The starting design is a 68-residue minibinder of two helices, modelled against a ligand-binding SRPBCC domain-containing protein from the Terrabacteria group.

Target sequence: MMTVRRSSVFPASADEIFRRLQRLDTLQYIAAPLATFSPTGETPPDGELRWEAGKTFAFRLRLFGVIPLGDHVIRVLEFGDRPYAIFTRESNPSVPTWNHRIELSALDADRTRYTDDVEIGAGWKTPLIWLWAWFFYGHRQRKWIRILTRER

Starting binder sequence: DALEEFLEALENTLEQLAEEFEEEAEEIDDEEEKEEFKAEATPFLIPMAILMIAMFLVYVYEKKKKKQ

In silico complex, binder last:
């Protein structure tokens, strides 16, 4: 098991970031082009995912638009905002363990420290997957900052 | 086939990342800040290409192994 922990200061309130985490198009934007995904079942008609503790979601996941990772299953264990607690247990056929915590810590009314903390288990592949995740979450946080800056 | 699709995806991914970096740089008014952004963004492309190749090779290896 290896852990990736990446943090950035986002130019938005914690509440705004928490609200945007429910948007499918936001999550797809911040992952592209490194990872692309879509719901395996019914596409949400209003674009809201409705993350909720106790729910399980599944996405068809591809890396770089071409490497299929199969159905990526996300089991939501925590998703709340008083206090902020966002934690999921995720897996796909290629990566059995992907435990993802998002931390939101308000610095002031318009700035939040955002952290991705991911525990990764993929057997002999774990160091390679860990290295990709390091770059991926840096990319994802940079894309977050871009969308939060442009939509102010 | 799979290799040809991967090489196309490699090129498209790197081009899209480069375009995103250029668009972000154009949004920065301060020249010193713009140059710092470019210095951090440009080297990202080479390690990403290496990782894409490594992950593709692992994918091919595992796909071949699972056929057994």

The binder's first helix runs past the target's Val66 and Pro33 and brings glutamates up to its Lys143 and Arg146. The second lays mostly hydrophobic side chains against the target's Phe64, Ile67 and helical face from Trp124 to Phe135. All structures and binding changes here come from a prediction model, and none is measured. Each variant is compared with the template, the best design up to that point.

## Position 1

With serine in place of Asp1, the model predicts improved binding. Neither residue makes a lasting contact from the binder's N-terminus, so the interface offers no explanation. Ser1 enters the template.

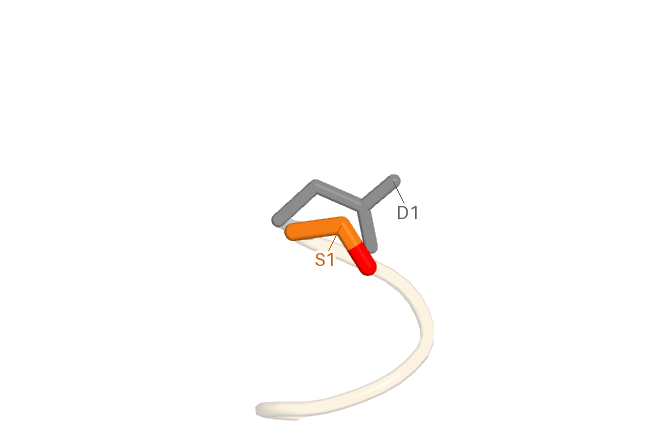
Serine (orange) in place of Asp1 (gray), with no target residue (blue in the close-ups) near enough to draw. Here and below, any dashes link polar atoms that lie close in one sampled model; only those that persist from model to model count as bonds in the text.

## Positions 44 and 55

Tyrosine in place of Phe44, with isoleucine in place of Met55, is predicted to enhance affinity. Tyr44 keeps an aromatic ring against the target's Phe135. Ile55 gives up the target's Leu63 but still meets Phe64, Leu128 and Trp132, a greasy patch that may suit a stiffer, branched side chain. Binder Phe56 gains the target's Ile67, while binder Met48 leaves Phe64. Neither substitution can be credited alone, and both are kept.

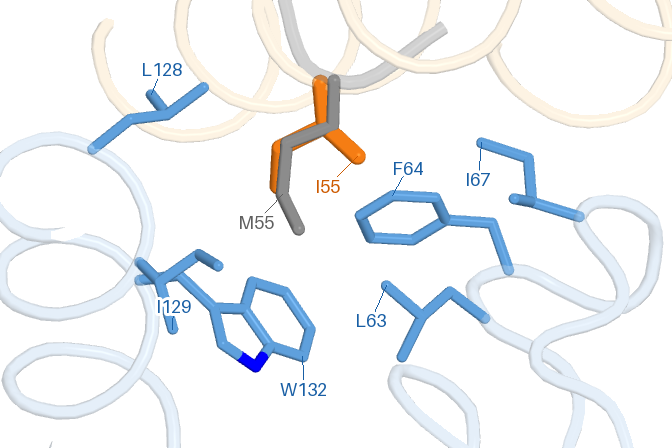
Isoleucine in place of Met55, among target residues including Phe64, Leu128 and Trp132.

## Positions 16 and 21

The computed outcome for valine in place of Gln16 and tryptophan in place of Phe21 is a loss. Val16 rests on the target's Pro33, as glutamine does. Phe21 lies against the target's Arg142, but Trp21 only grazes it, perhaps because the larger ring fits less well. The template stands.

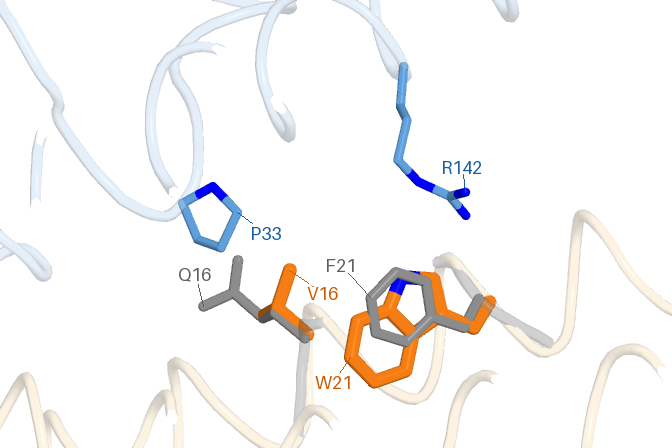
Valine in place of Gln16 and tryptophan in place of Phe21, with the target's Pro33 and Arg142.

## Position 52

The variant with phenylalanine in place of Met52 underperforms the template in predicted binding. The ring keeps methionine's contact with the target's Phe64 and adds Val66, but binder Phe56, a helical turn away, loses the target's Ile67. A rigid ring may crowd a spot that flexible methionine fills comfortably. Met52 stays.

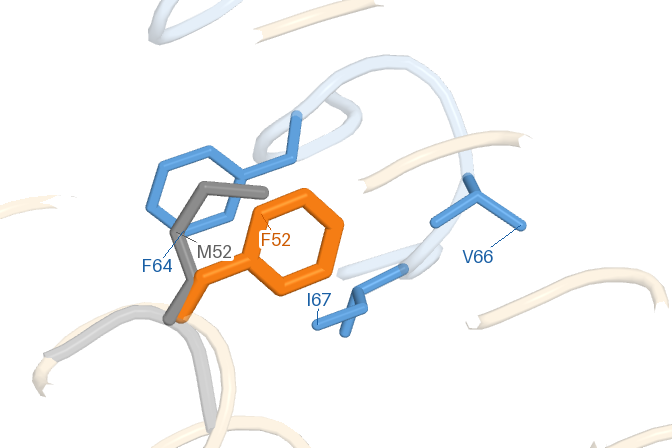
Phenylalanine in place of Met52, beside the target's Phe64, Val66 and Ile67.

## Positions 9 and 20

For isoleucine in place of Ala9 and phenylalanine in place of Glu20, the model predicts severely impaired binding. Ile9 still meets the target's Val66. Phe20 lies against the target's Arg142, Lys143 and Arg146, but cannot form glutamate's salt bridge to Lys143. Binder Ala54 and Phe56 also lose the target's Leu128 and Ile67, respectively. Lost charge pairing, added bulk or both could be responsible, and the pair is dropped.

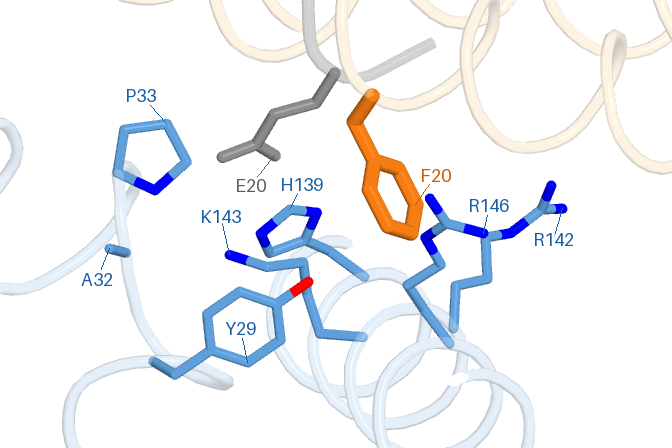
Phenylalanine in place of Glu20, near the target's Arg142, Lys143 and Arg146.

## Positions 17 and 54

Valine in place of both Leu17 and Ala54 is expected to reduce affinity. Leu17 spans the target's Pro33 and Leu34, whereas the shorter valine reaches only Pro33. Val54 simply retains the target's Leu128. Binder Met48 comes away from the target's Leu34 and Phe135, and binder Glu24 from Arg146, suggesting a looser fit along both helices. Neither substitution is kept.

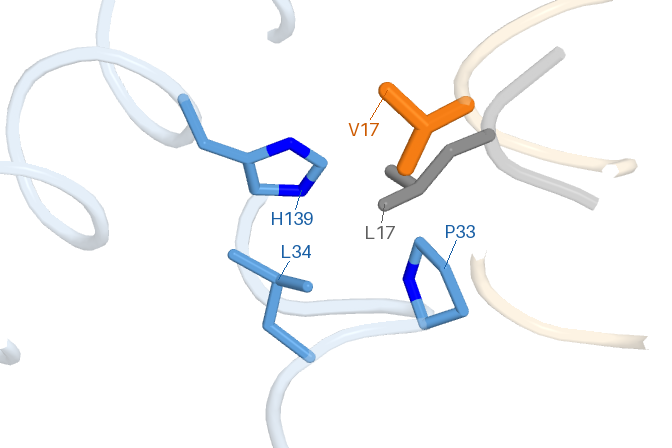
Valine in place of Leu17, with the target's Pro33, Leu34 and His139.

## Positions 9 and 55

The predicted outcome for methionine in place of Ala9 and arginine in place of Ile55 is a large loss. The model cannot place this variant with confidence, so its contacts are unknown. In the template, Ala9 faces the target's Val66 and Ile55 sits among its Phe64, Leu128 and Trp132. Burying a charge there would probably be costly, though the longer Met9 may also contribute. The template is unchanged.

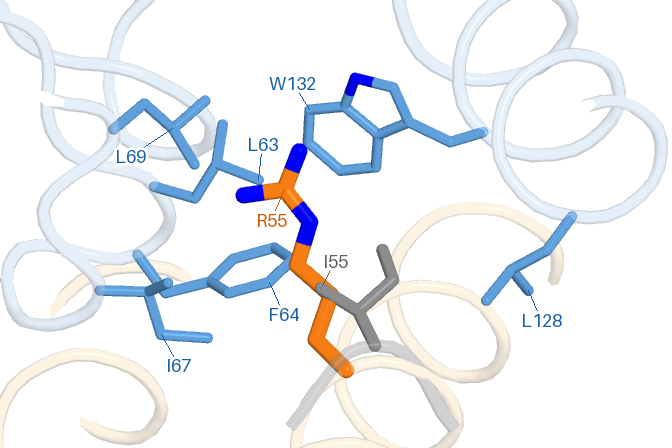
Arginine in place of Ile55, laid onto the template's pose near the target's Phe64, Leu128 and Trp132.

## Positions 13 and 37

With valine in place of Thr13 and tyrosine in place of Phe37, predicted binding outperforms the template. Valine trades threonine's hydroxyl for a methyl group, keeping the target's Pro33 and adding Phe64, a plausible match for these nonpolar neighbours. Tyr37 brushes the target's Arg142, where phenylalanine has no steady contact. Binder Glu20 gains a backbone hydrogen bond with the target's Arg146, although binder Leu17 loses Leu34 and binder Glu27 loses its salt bridge to Arg146. Both substitutions are carried forward.

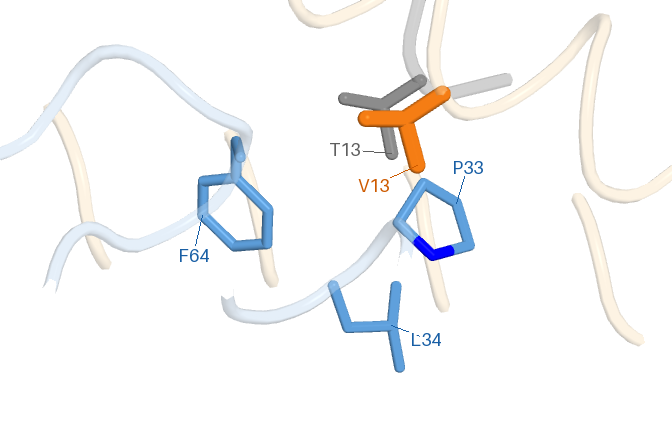
Valine in place of Thr13, beside the target's Pro33, Leu34 and Phe64.

## Positions 20 and 56

For aspartate in place of Glu20 and isoleucine in place of Phe56, the model predicts greatly weakened binding. Glu20 forms salt bridges with the target's Arg142 and Lys143, while the shorter aspartate pairs only with Arg146. Ile56 keeps the target's Ile67 and adds Phe64, but binder Ile55 loses Phe64 and binder Glu24 loses Arg142. New contacts from binder Phe6 and Glu27 do not compensate. Reach may matter at position 20 as well as charge, though the pairing leaves this open. The template stands.

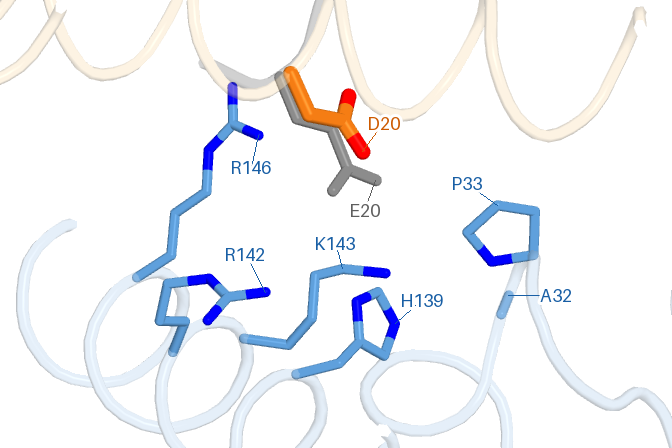
Aspartate in place of Glu20, with the target's Arg142, Lys143 and Arg146.

## Position 62

Glutamine in place of Glu62 is predicted to be roughly neutral for affinity. It lies against the target's Trp124 and Lys125 as glutamate does, with a hydrogen bond replacing the salt bridge to Lys125. The charge thus appears dispensable when length and polarity are preserved. Glu62 stays.

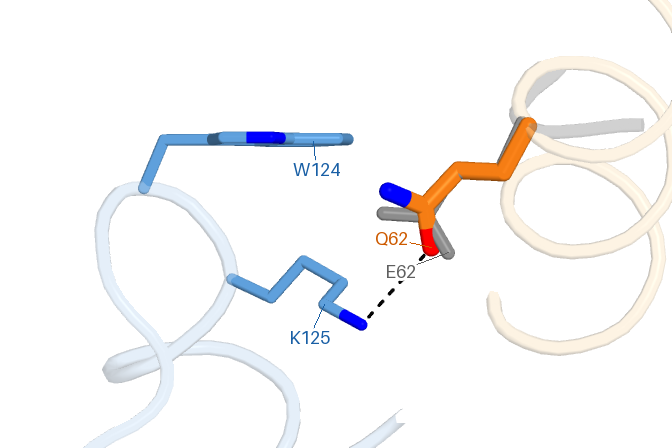
Glutamine in place of Glu62, beside the target's Trp124 and Lys125.

## Positions 17 and 37

The computed outcome for alanine in place of Leu17 and glutamine in place of Tyr37 is a heavy loss. Alanine no longer reaches the target's Pro33, while Gln37 skims Arg142 much as tyrosine does. Binder Glu20 loses its salt bridge to that arginine, and binder Glu24 its packing against it. Together with the valine variant, this suggests that position 17 needs leucine's bulk, although neither tests it alone. The pair is dropped.

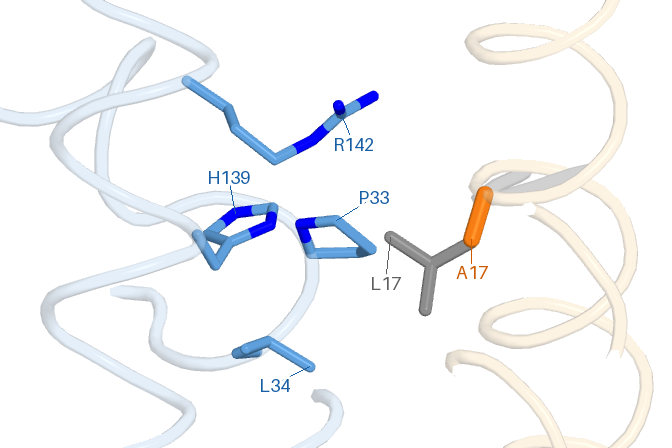
Alanine in place of Leu17, with the target's Pro33, Leu34, His139 and Arg142.

## Position 24

The variant with lysine in place of Glu24 falls short of the template in predicted binding. Glutamate pairs with the target's Arg142 and Arg146, whereas lysine makes no steady contact, probably because like charges repel. Binder Glu20 also loses its salt bridge to Arg142 and its backbone hydrogen bond with Arg146. Binder Tyr44 gains packing and a hydrogen bond with Arg142, but this is not enough. Glu24 stays.

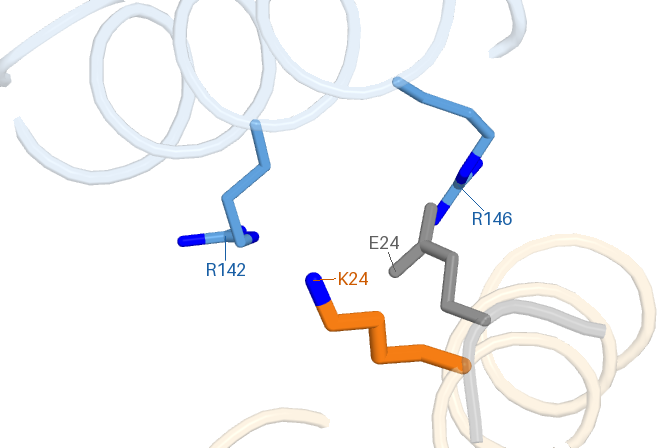
Lysine in place of Glu24, near the target's Arg142 and Arg146.

## Positions 47 and 66

With alanine in place of both Pro47 and the binder's Lys66, the model predicts improved binding. Ala47 meets the target's Phe135 as proline does, and position 66 stays clear of the target. Binder Glu20 and Glu24 actually give up some interactions with the target's arginines, so contacts do not explain the gain. Alanine may steady the second helix by restoring the backbone hydrogen bond that proline cannot donate. Both substitutions enter the template.

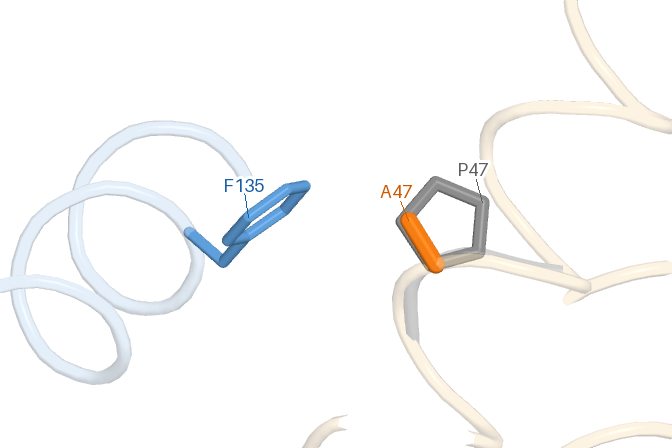
Alanine in place of Pro47, beside the target's Phe135.

## Positions 9 and 62

Leucine in place of Ala9, with aspartate in place of Glu62, is expected to reduce affinity sharply. Leu9 still touches the target's Val66. Asp62 keeps the salt bridge to the target's Lys125 but no longer lies against it or Trp124. Binder Tyr59 loses the target's Pro68, while binder Glu24 gains Arg146. Given the glutamine result, length may count for more than charge at position 62, but crowding at position 9 could equally explain the loss. Neither substitution is kept.

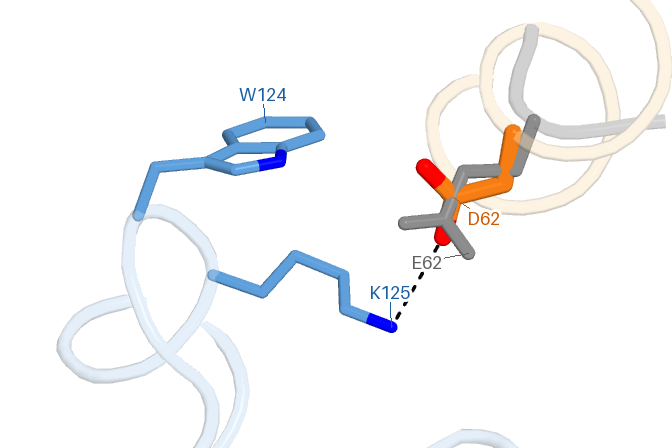
Aspartate in place of Glu62, with the target's Trp124 and Lys125.

## Positions 11 and 24

The predicted outcome for arginine in place of Glu11 and aspartate in place of Glu24 is a wash. Position 11 has no steady target contact either way. In this template Glu24 only grazes the target's Arg142 and Arg146, while Asp24 forms a salt bridge with Arg146, and binder Glu20 also engages that arginine. Either acid seems acceptable at position 24. The template stands.

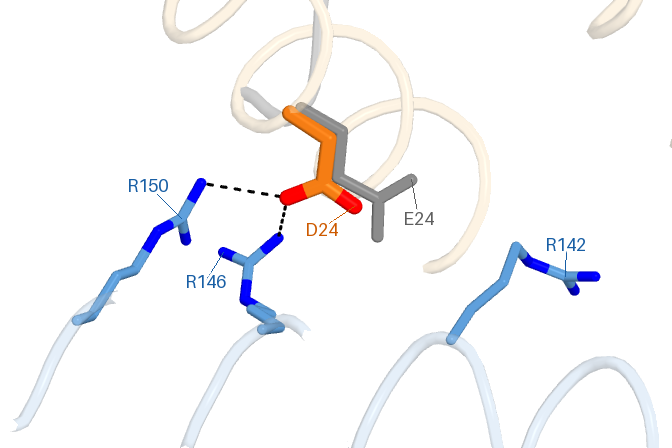
Aspartate in place of Glu24, near the target's Arg142, Arg146 and Arg150.

## Positions 21 and 23

With valine in place of Phe21 and asparagine in place of Glu23, predicted binding parallels the template. Valine gives up what is now only a glancing contact with the target's Arg142. Asn23 still rests on the target's Arg146, without glutamate's salt bridge. Both lost interactions appear minor, and the template is retained.

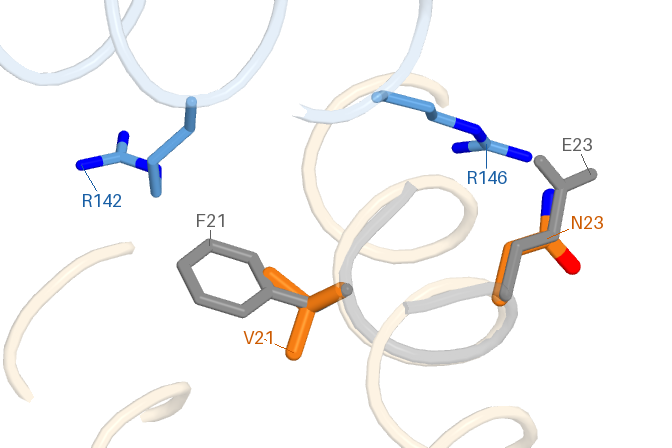
Asparagine in place of Glu23 and valine in place of Phe21, with the target's Arg142 and Arg146.

## The resulting design

The best design carries Ser1, Val13, Tyr37, Tyr44, Ala47, Ile55 and Ala66. It is predicted to bind far better than the starting design, with a confidently modelled interface.

Final binder sequence: SALEEFLEALENVLEQLAEEFEEEAEEIDDEEEKEEYKAEATPYLIAMAILMIAIFLVYVYEKKKAKQ

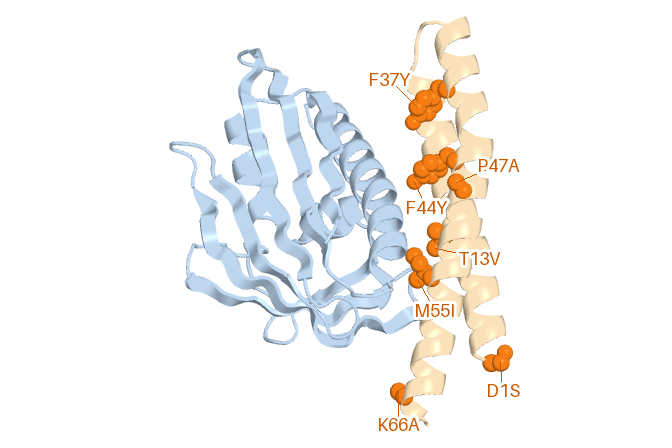
The final complex, with the target pale blue, the binder pale orange and the side chains that differ from the start as orange spheres.

Since most substitutions come in pairs, the preferences of single positions are largely inferred. The predictions favor a hydrophobic second helix, with alanine rather than proline at 47. Binder Tyr44, Ala47, Met48 and Leu51 cover the target's Phe135, and Tyr44 also hydrogen-bonds to Arg142. Binder Met52 and Ile55 meet the target's Phe64, with Ile55 extending to Leu128 and Trp132, while binder Phe56 and Tyr59 cover Ile67. Binder Val58, Tyr61 and a long polar side chain at 62 lie along the target's Trp124.

On the first helix, the predictions favor a small residue at 9 facing the target's Val66, valine at 13 and leucine at 17 against its Pro33, glutamate at 20 for its Lys143, and an acid at 24 near its arginines. They argue most directly against phenylalanine at 52 and lysine at 24. Less certainly, they argue against bulk at 9, tryptophan at 21, charge at 55, and shorter side chains at 17, 20 and 62.